# Side-chain swaps in a minibinder for a MaoC-like protein

The target is a bacterial MaoC-like domain-containing protein.

Target sequence: MKVGQRLPDLVRTVTLTDMVAYGGATWDSHRLHYDPSFAVSAGMERPVVDGQMLGALFGEQLTRCLEKGQWISRLFFRNTAPTYANETVVCEAEVIGVDDGLTVIRLRASVGNRLVVAAAGAELSTTAM

Starting binder: MEKIEKLRMRIVGDTATIKGFNAKGEVIKEVTDDVSDIDDFNDPETLMDLNGRRLNRVSPDFIGEVEIIVPPR

Predicted structure:
């Protein structure tokens, strides 16, 4: 990898079914994330995607691009706006540093023009072989 | 109770240490979790488990900064 390189985007339409599966896998019982009737009763248009699920999408995106012996040694993010059920998230990744077995990645996630994750990034490290 | 502004998970060997930090950067919560059942930290389902299930056990519906660190073994 080299500085300025963009990694392939991850484009994911997060369906209500996906959110239910995520809630089951993560033992997250908050109905706001999977129950349309509850979300409406709480004043939301649709169920809200668990912000931690967006971090998992970055993990999936980066894992597809790992070179031999690399691992994600650091992943960080801050959710900035809600993502609703059935919206399409675009995850973008850009290489901003490469130094002695450490690759630094800038991350962001958006729904259309709305930035849903900002100030996100990752570090990819290489194990000595 | 002081508000947690950041959660950091650090994985060393078979232990994940999860710390909650206040706005001043002081640790105000610390929990450990056994991750000896994980054999591949690059697996996307493992990343979902670390980022979702394990952090949610510590602070459900957390709004703030999240950081996951997996140093060399």
């Amino acid at each position: 990898m080299k500085v300025g390189q963009r990694l392939p985007d991850l484009v994911r339409t997060v369906t209500l079914t996906d959110m239910v599966a995520y809630g089951g896998a993560t033992w997250d019982s908050h109905r706001l994330h999977y129950d349309p009737s509850f979300a409406v009763s709480a004043g939301m248009e649709r169920p809200v995607v668990d912000g931690q699920m967006l971090g998992a999408l970055f993990g999936e995106q980066l894992t597809r691009c790992l070179e031999k012996g690399q691992w994600i040694s650091r992943l960080f993010f801050r959710n900035t706006a809600p993502t609703y059920a059935n919206e399409t998230v675009v995850c973008e990744a850009e290489v901003i540093g490469v130094d002695d077995g450490l690759t630094v990645i800038r991350l962001r996630a958006s729904v259309g023009n709305r930035l849903v994750v900002a100030a996100a990034g990752a570090e990819l490290s290489t194990t000595a072989m | 109770m002081e508000k947690i502004e950041k959660l950091r998970m650090r994985i060393v060997g078979d232990t994940a240490t999860i710390k909650g930090f206040n706005a001043k950067g002081e640790v105000i919560k610390e929990v450990t979790d056994d991750v000896s059942d994980i054999d591949d930290f690059n697996d996307p389902e493992t990343l979902m488990d670390l980022n979702g299930r394990r952090l949610n056990r510590v602070s459900p519906d957390f709004i703030g900064e999240v950081e996951i660190i997996v140093p060399p073994r």

All structures and binding outcomes here are computer predictions, not measurements.

## Asn42Met + Arg53Tyr + Phe62Gln + Pro72Phe

Q: Binder Asn42 touches target Leu66 and Trp71 and hydrogen-bonds to the Gln70 and Ile72 backbone. Binder Arg53 meets target Thr26, Phe62 grazes Gln52, and Pro72 rests on Trp71. What would you anticipate from these swaps?

A: A large predicted decline, with no reliable pose. Losing Asn42's hydrogen bonds may contribute. The starting design remains the parent, the best design so far.

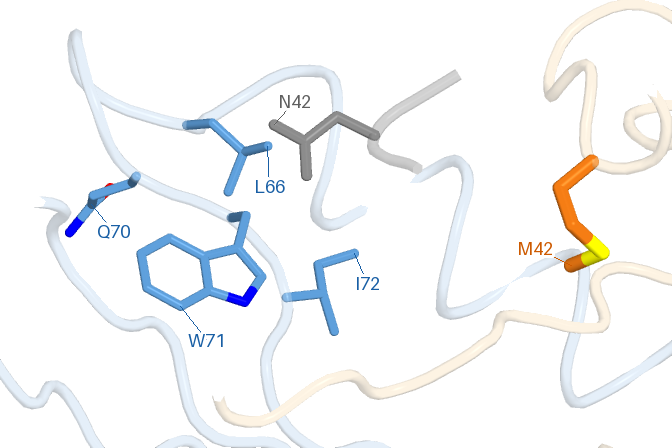
Asn42Met overlaid on the parent's pose, with the old side chain gray, the new one orange, and target Leu66, Gln70, Trp71 and Ile72 blue. In every panel, a dashed line is a polar contact in that particular model; the text goes by what most predictions agree on, which may be fewer bonds.

## Val66Thr

Q: Binder strand residue Val66 lies against target Phe77 and pairs with its backbone. What affinity change is expected?

A: A large predicted decrease, so the swap is dropped. Threonine is valine-sized but more polar, and without a trustworthy pose the cause is unclear.

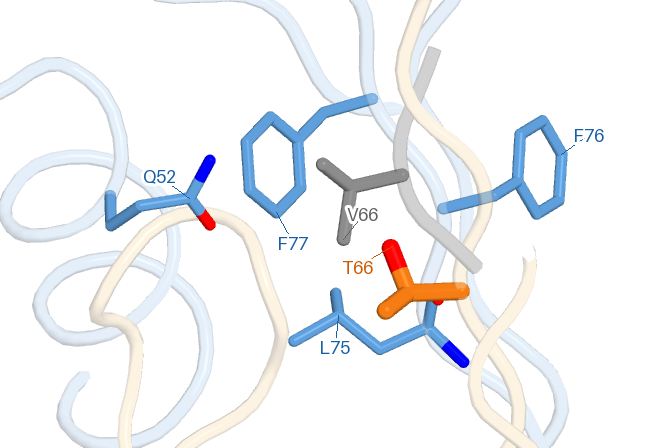
Val66Thr overlaid on the parent's pose, near target Gln52 and Phe77.

## Asp39Glu + Asn51Leu + Leu55Thr + Val66Thr

Q: Binder Asp39 has no steady contact. In the binder's helix, Asn51 touches target Gln52, Gly55 and Phe77 and bonds to Gln52's backbone, while Leu55 brushes Gln52. Binder Val66 meets target Phe77. Would this variant lose grip?

A: No, its predicted grip tightens, and it becomes the parent. Binder Leu51 keeps a backbone bond with target Gln52 and sits against Gly55, Ala56 and Phe77, a nonpolar patch that plausibly suits it. Binder Thr66 adds a hydrogen bond to target Gln52, while Glu39 and Thr55 contribute little contact. Val66Thr fared poorly alone, so context evidently matters.

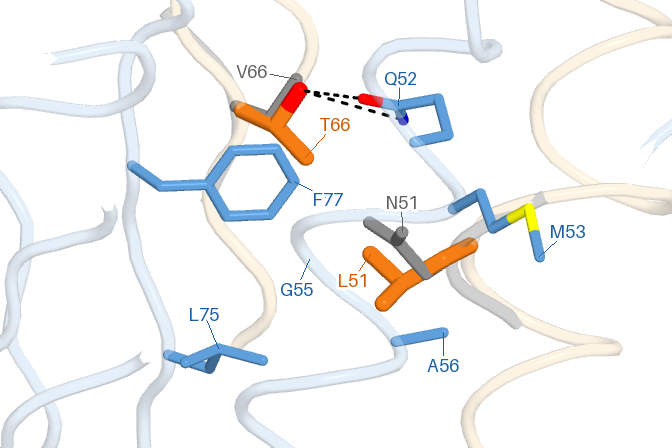
Asn51Leu and Val66Thr near target Gln52, Gly55, Ala56 and Phe77.

## Leu51Arg + Phe62Tyr + Thr66Ser + Glu67Asn

Q: Binder Leu51 covers the target's nonpolar patch, Phe62 grazes target Gln52, and Thr66 bonds to it. Binder Glu67 touches target Phe76 and forms a salt bridge with Arg74. How does this variant compare with the parent?

A: It is predicted to underperform badly and has no dependable pose. Putting a charge on the patch and removing the salt bridge are both plausible causes.

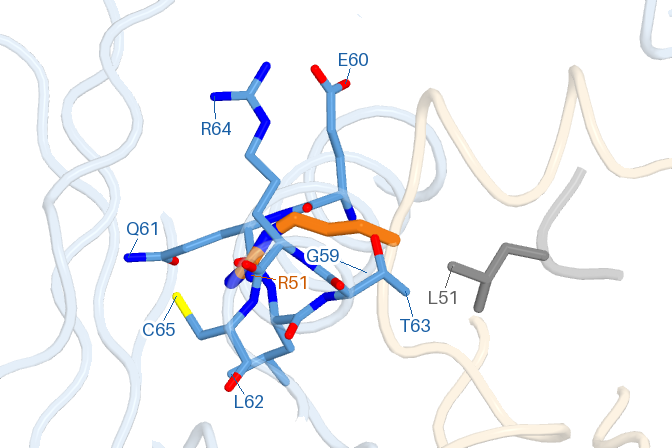
Leu51Arg overlaid on the parent's pose, near target Gly59, Glu60 and Thr63.

## Glu65Leu

Q: Binder strand residue Glu65 leans on target Arg78. Is leucine an upgrade?

A: No, it is a predicted sideways move, and the parent stays. Binder Leu65 touches target Phe77 as well as Arg78, and Thr55 gains a bond to target Gln52. The negative charge seems dispensable.

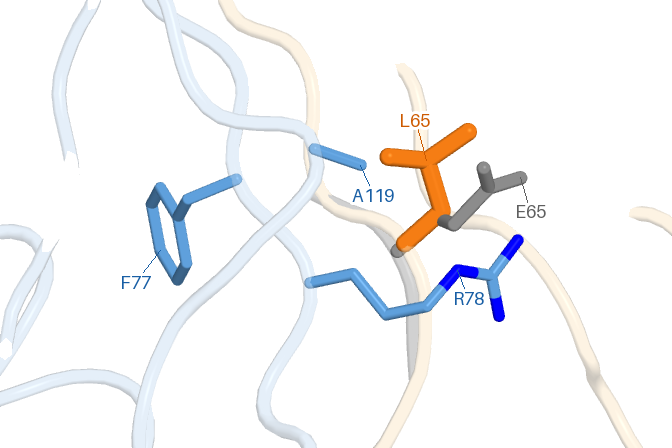
Glu65Leu near target Phe77 and Arg78.

## Thr55Arg + Gly64Ser + Glu65Arg + Glu67Gln

Q: Binder Thr55 brushes target Gln52, and Gly64 skims target residues 77–79. Binder Glu65 and Glu67 face target Arg78 and Arg74, respectively. What would you anticipate for binding?

A: A steep predicted decline, without a credible pose. The swaps make the binder more positive opposite two target arginines, which may repel it.

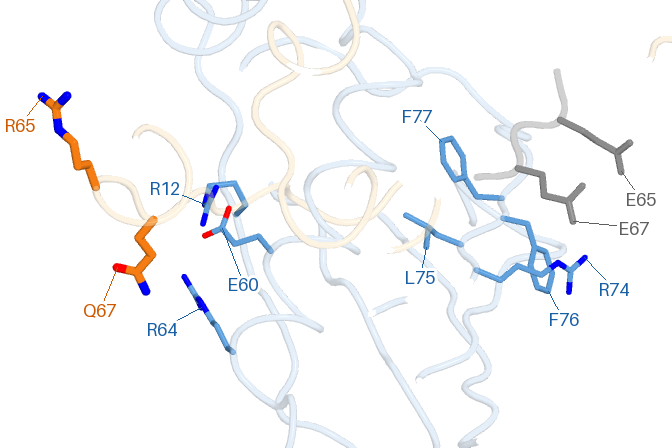
Glu65Arg and Glu67Gln overlaid on the parent's pose, near target Arg74, Phe76 and Phe77.

## Asn42His + Leu47Phe + Leu51Phe + Glu67Leu

Q: Binder Asn42 bonds to the target's backbone, and Glu67 pairs with target Arg74. Binder helix residues Leu47 and Leu51 cover target Gly59 and Gly55. What is the expected affinity change?

A: A large predicted decrease, with no settled pose. Two rings may crowd the target's helix, though lost polar contacts could matter as much.

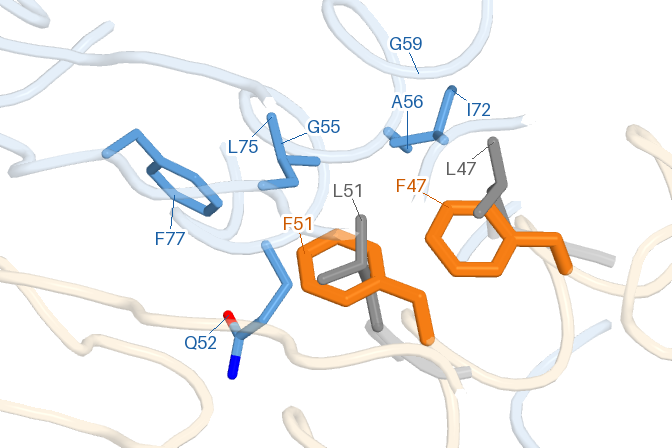
Leu51Phe and Leu47Phe near target Gly55, Ala56, Gly59 and Phe77.

## Glu65Ala

Q: Binder Glu65 rests on target Arg78. Would shortening it to alanine loosen the grip?

A: No, the predicted grip stays about the same, and the parent is kept. Binder Ala65 still touches target Arg78. As with leucine, the side chain seems to matter little.

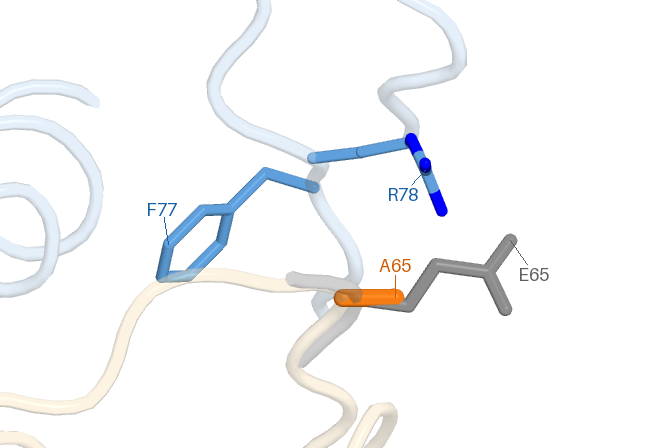
Glu65Ala near target Phe77 and Arg78.

## Arg53Gln + Thr66Val + Ile68Gln + Val70Leu

Q: Binder Arg53 touches target Thr26 and Trp27, and Thr66 bonds to target Gln52. Binder Ile68 pairs with target Leu75's backbone, and Val70 with those of Trp71 and Ser73. How does this variant measure up?

A: It probably underperforms the parent. Binder Gln53 loses target Trp27, Val66 loses Gln52, and Leu70 trades Trp71 for Ile72, while Gln68 keeps its pairing. Binder Asn42 and Leu51 also each lose a hydrogen bond, so the cost may be shared.

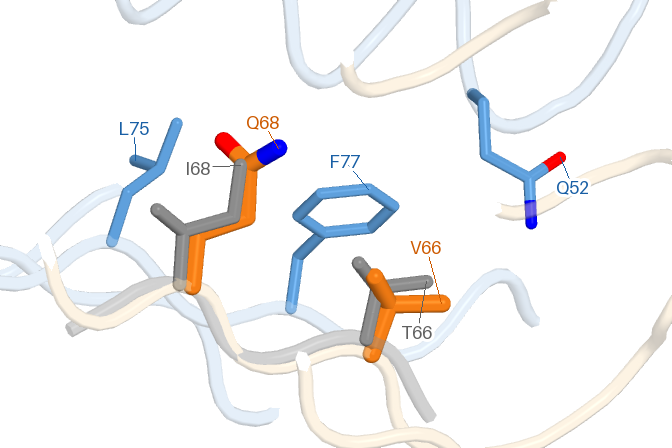
Thr66Val and Ile68Gln near target Gln52, Leu75 and Phe77.

## Val70Ile

Q: Binder strand residue Val70 nestles against target Trp71 and Ser73, with backbone hydrogen bonds to both. Is isoleucine an upgrade?

A: Yes, it is a predicted upgrade and becomes the parent. Binder Ile70 keeps the same partners. Elsewhere, binder Met48 gains target Ala56, while Asn42 loses its bond to Ile72 and Thr66 packs less against Gln52. These shifts do not explain the gain, but isoleucine may fill more space while keeping valine's strand-friendly branching.

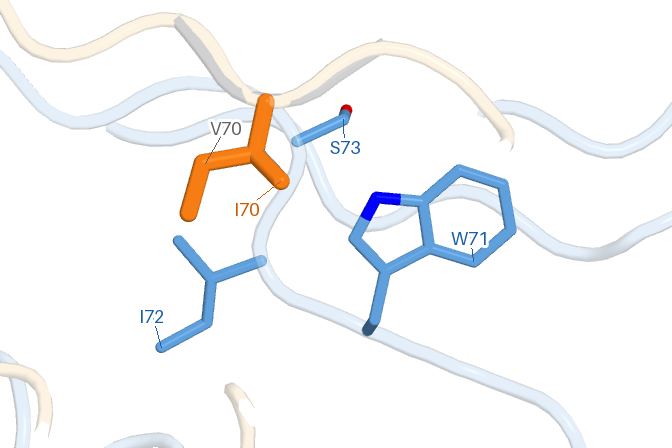
Val70Ile near target Trp71, Ile72 and Ser73.

## Met48Ala

Q: Binder helix residue Met48 lies on target Tyr22 and Ala56. What would you anticipate from alanine?

A: Essentially no predicted change, so the parent stands. Binder Ala48 hardly reaches either residue, suggesting that this packing adds little.

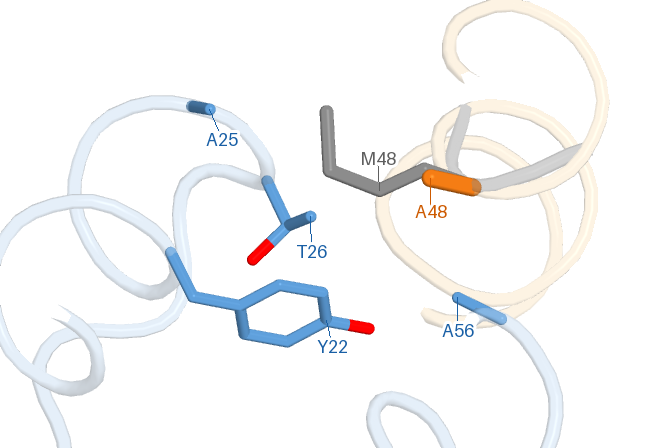
Met48Ala near target Tyr22 and Ala56.

## Pro44Leu + Leu51Tyr + Thr66Ile + Glu67Trp

Q: Binder Pro44 touches target Glu60, and Leu51 covers the nonpolar patch. Binder Thr66 and Glu67 make polar contacts with target Gln52 and Arg74. How is affinity expected to change?

A: It is predicted to fall sharply, and no convincing pose emerges. All four side chains grow and two polar contacts become impossible, so the cause cannot be singled out.

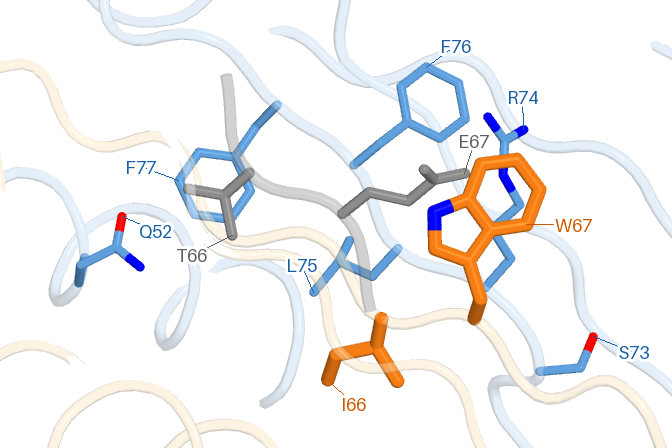
Thr66Ile and Glu67Trp overlaid on the parent's pose, near target Gln52, Arg74 and Phe76.

## Leu47Phe + Leu51Lys + Gly52Asn + Glu65Val

Q: Binder Leu47 covers target Gly59, Leu51 covers the patch, Gly52 skims target Tyr22 and Thr26, and Glu65 meets target Arg78. Would this variant lose grip?

A: Yes, its predicted grip loosens greatly. Binder Lys51 bonds to target Gln52 but leaves the patch, and Phe47 shifts to target Leu75. Binder Asn52 bonds to target Tyr22, which Met48 no longer touches, and Val65 keeps Arg78. The new hydrogen bonds apparently cannot replace the lost packing.

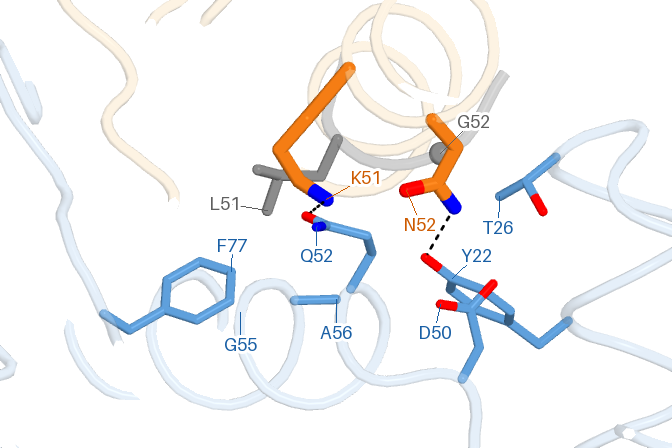
Leu51Lys and Gly52Asn near target Tyr22, Thr26, Gln52 and Phe77.

## Pro44Ser + Leu51Gln + Ile68Asp + Pro72Trp

Q: Binder Pro44 meets target Glu60, Leu51 the patch, Ile68 the target's Leu75 backbone, and Pro72 its Trp71. How does this variant compare with the parent?

A: It is predicted to do far worse, with its placement uncertain. Glutamine may suit the patch poorly, and aspartate tends to destabilize strands.

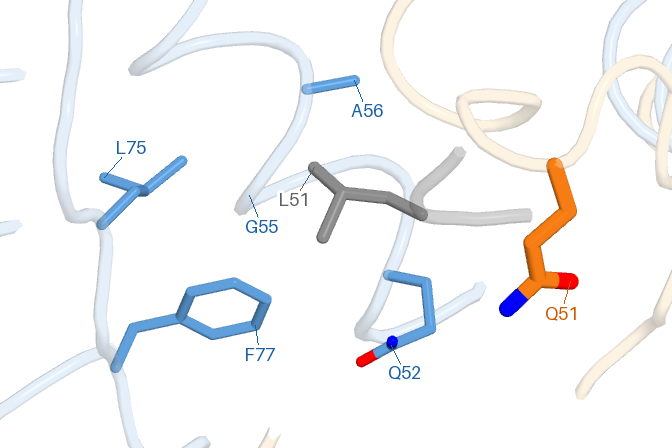
Leu51Gln overlaid on the parent's pose, near target Gly55, Ala56 and Phe77.

## Leu51Arg + Arg53Lys + Phe62Asp + Pro72Asp

Q: Binder Leu51 covers the patch, and Arg53 touches target Thr26 and Trp27. Binder Phe62 grazes target Gln52, and Pro72 rests on target Trp71. Is this set an upgrade?

A: No, it is a large predicted downgrade, lacking a reliable pose. Three nonpolar side chains become charged, which may be costly wherever they are buried.

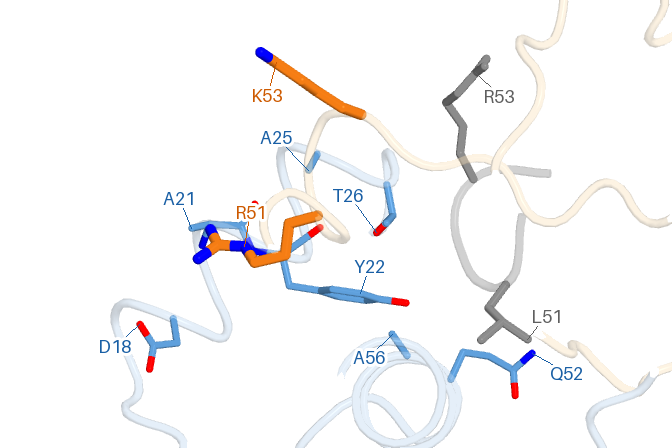
Leu51Arg and Arg53Lys overlaid on the parent's pose, near target Tyr22, Thr26 and Gln52.

## Asp49Phe

Q: Binder helix residue Asp49 makes no lasting target contact. What would you anticipate from phenylalanine?

A: A predicted decline. Binder Phe49 reaches target Ala25, and a few contacts form elsewhere, but binder Asp61 loses its bond to target His33 while leaving the like-charged Asp28 and Asp50. These mixed changes offer no clear explanation.

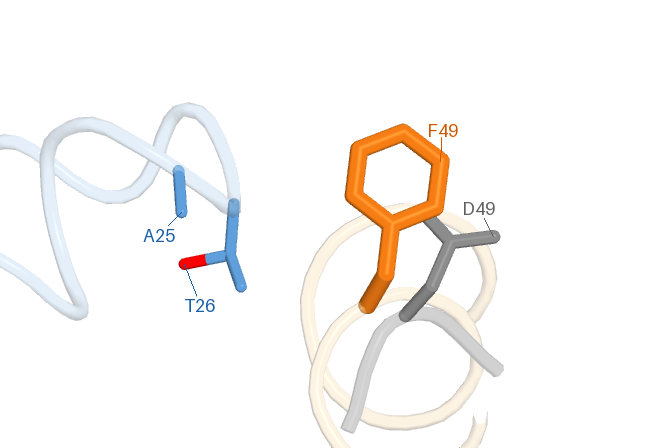
Asp49Phe near target Ala25 and Thr26.

## Asn56Phe + Glu65Asp + Glu67Gln + Ile69Ala

Q: Binder Asn56 bonds to target Thr26's backbone. Binder Glu65 touches target Arg78, Glu67 pairs with Arg74, and Ile69 brushes Ser73 and Arg74. What affinity change is expected?

A: A predicted decrease. Binder Phe56 exchanges the backbone bond for contact with target Trp27, and Ala69 only grazes Ser73. Binder Asp65 gains a salt bridge to target Arg78, while Gln67 holds Arg74 by a hydrogen bond instead of a salt bridge. The lost polar contacts may outweigh the new ones.

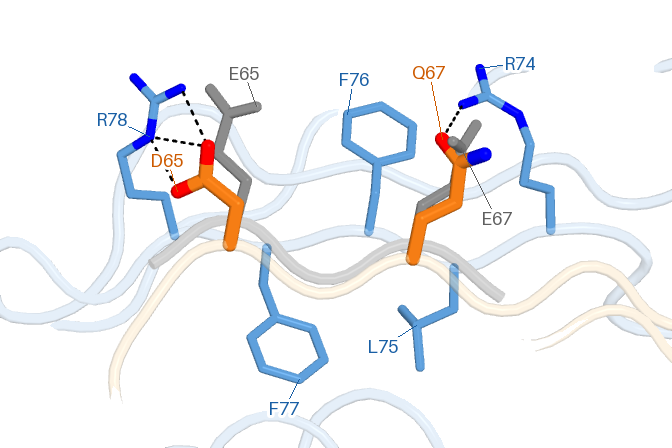
Glu67Gln and Glu65Asp near target Arg74, Phe76 and Arg78.

## Thr66Val

Q: Binder Thr66 pairs with target Phe77 and hydrogen-bonds to Gln52. Would valine loosen the grip?

A: Yes, the predicted grip loosens, and the parent is retained. Binder Val66 keeps target Phe77 but cannot bond to Gln52, although Thr55 now does. Binder Asp61 also loses its bond to target His33. Threonine's hydroxyl seems useful in this setting, even though the same residue hurt the starting design.

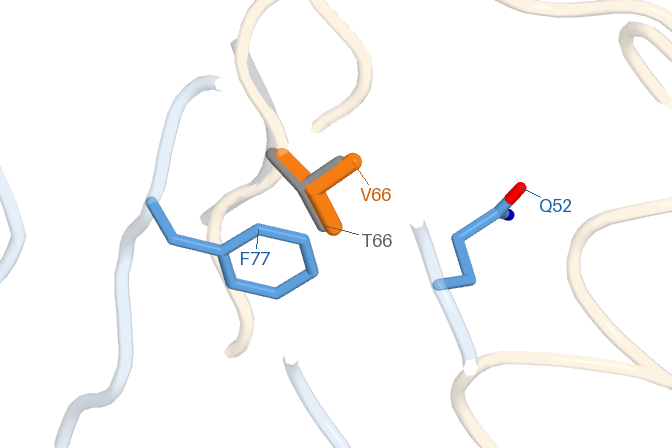
Thr66Val near target Gln52 and Phe77.

## What the target wants from a binder

The best design carries Asp39Glu + Asn51Leu + Leu55Thr + Val66Thr + Val70Ile. It is predicted to bind far better than the start, with a confidently modelled interface.

Final binder: MEKIEKLRMRIVGDTATIKGFNAKGEVIKEVTDDVSDIEDFNDPETLMDLLGRRTNRVSPDFIGETEIIIPPR

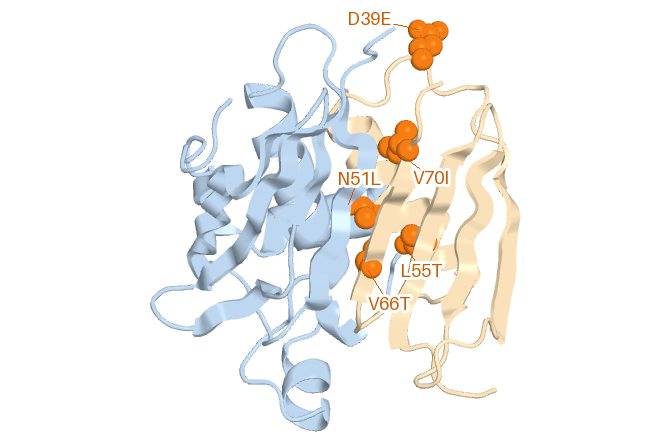
The final complex, with the target pale blue, the binder pale orange and the changed side chains as orange spheres.

The predictions favor a binder strand whose residues 66, 68 and 70 pair with the backbone of target Phe77, Leu75 and Ser73. Isoleucine is preferred over valine at binder position 70, beside target Trp71. Threonine is preferred at 66, bonding to target Gln52, but only with the accompanying swaps in place.

On the binder's helix, they favor leucine at 51, over target Gly55, Ala56 and Phe77. Every variant that replaced it with a charged, polar or aromatic residue did far worse, though always alongside other swaps. Similarly indirect evidence supports keeping binder Glu67 opposite target Arg74, and Asn42 and Asn56 against the target's backbone.

Binder position 48 tolerates alanine, and 65 tolerates alanine or leucine. The predictions argue against phenylalanine at binder position 49, and more tentatively against crowding the target's helix or placing positive charge opposite its arginines.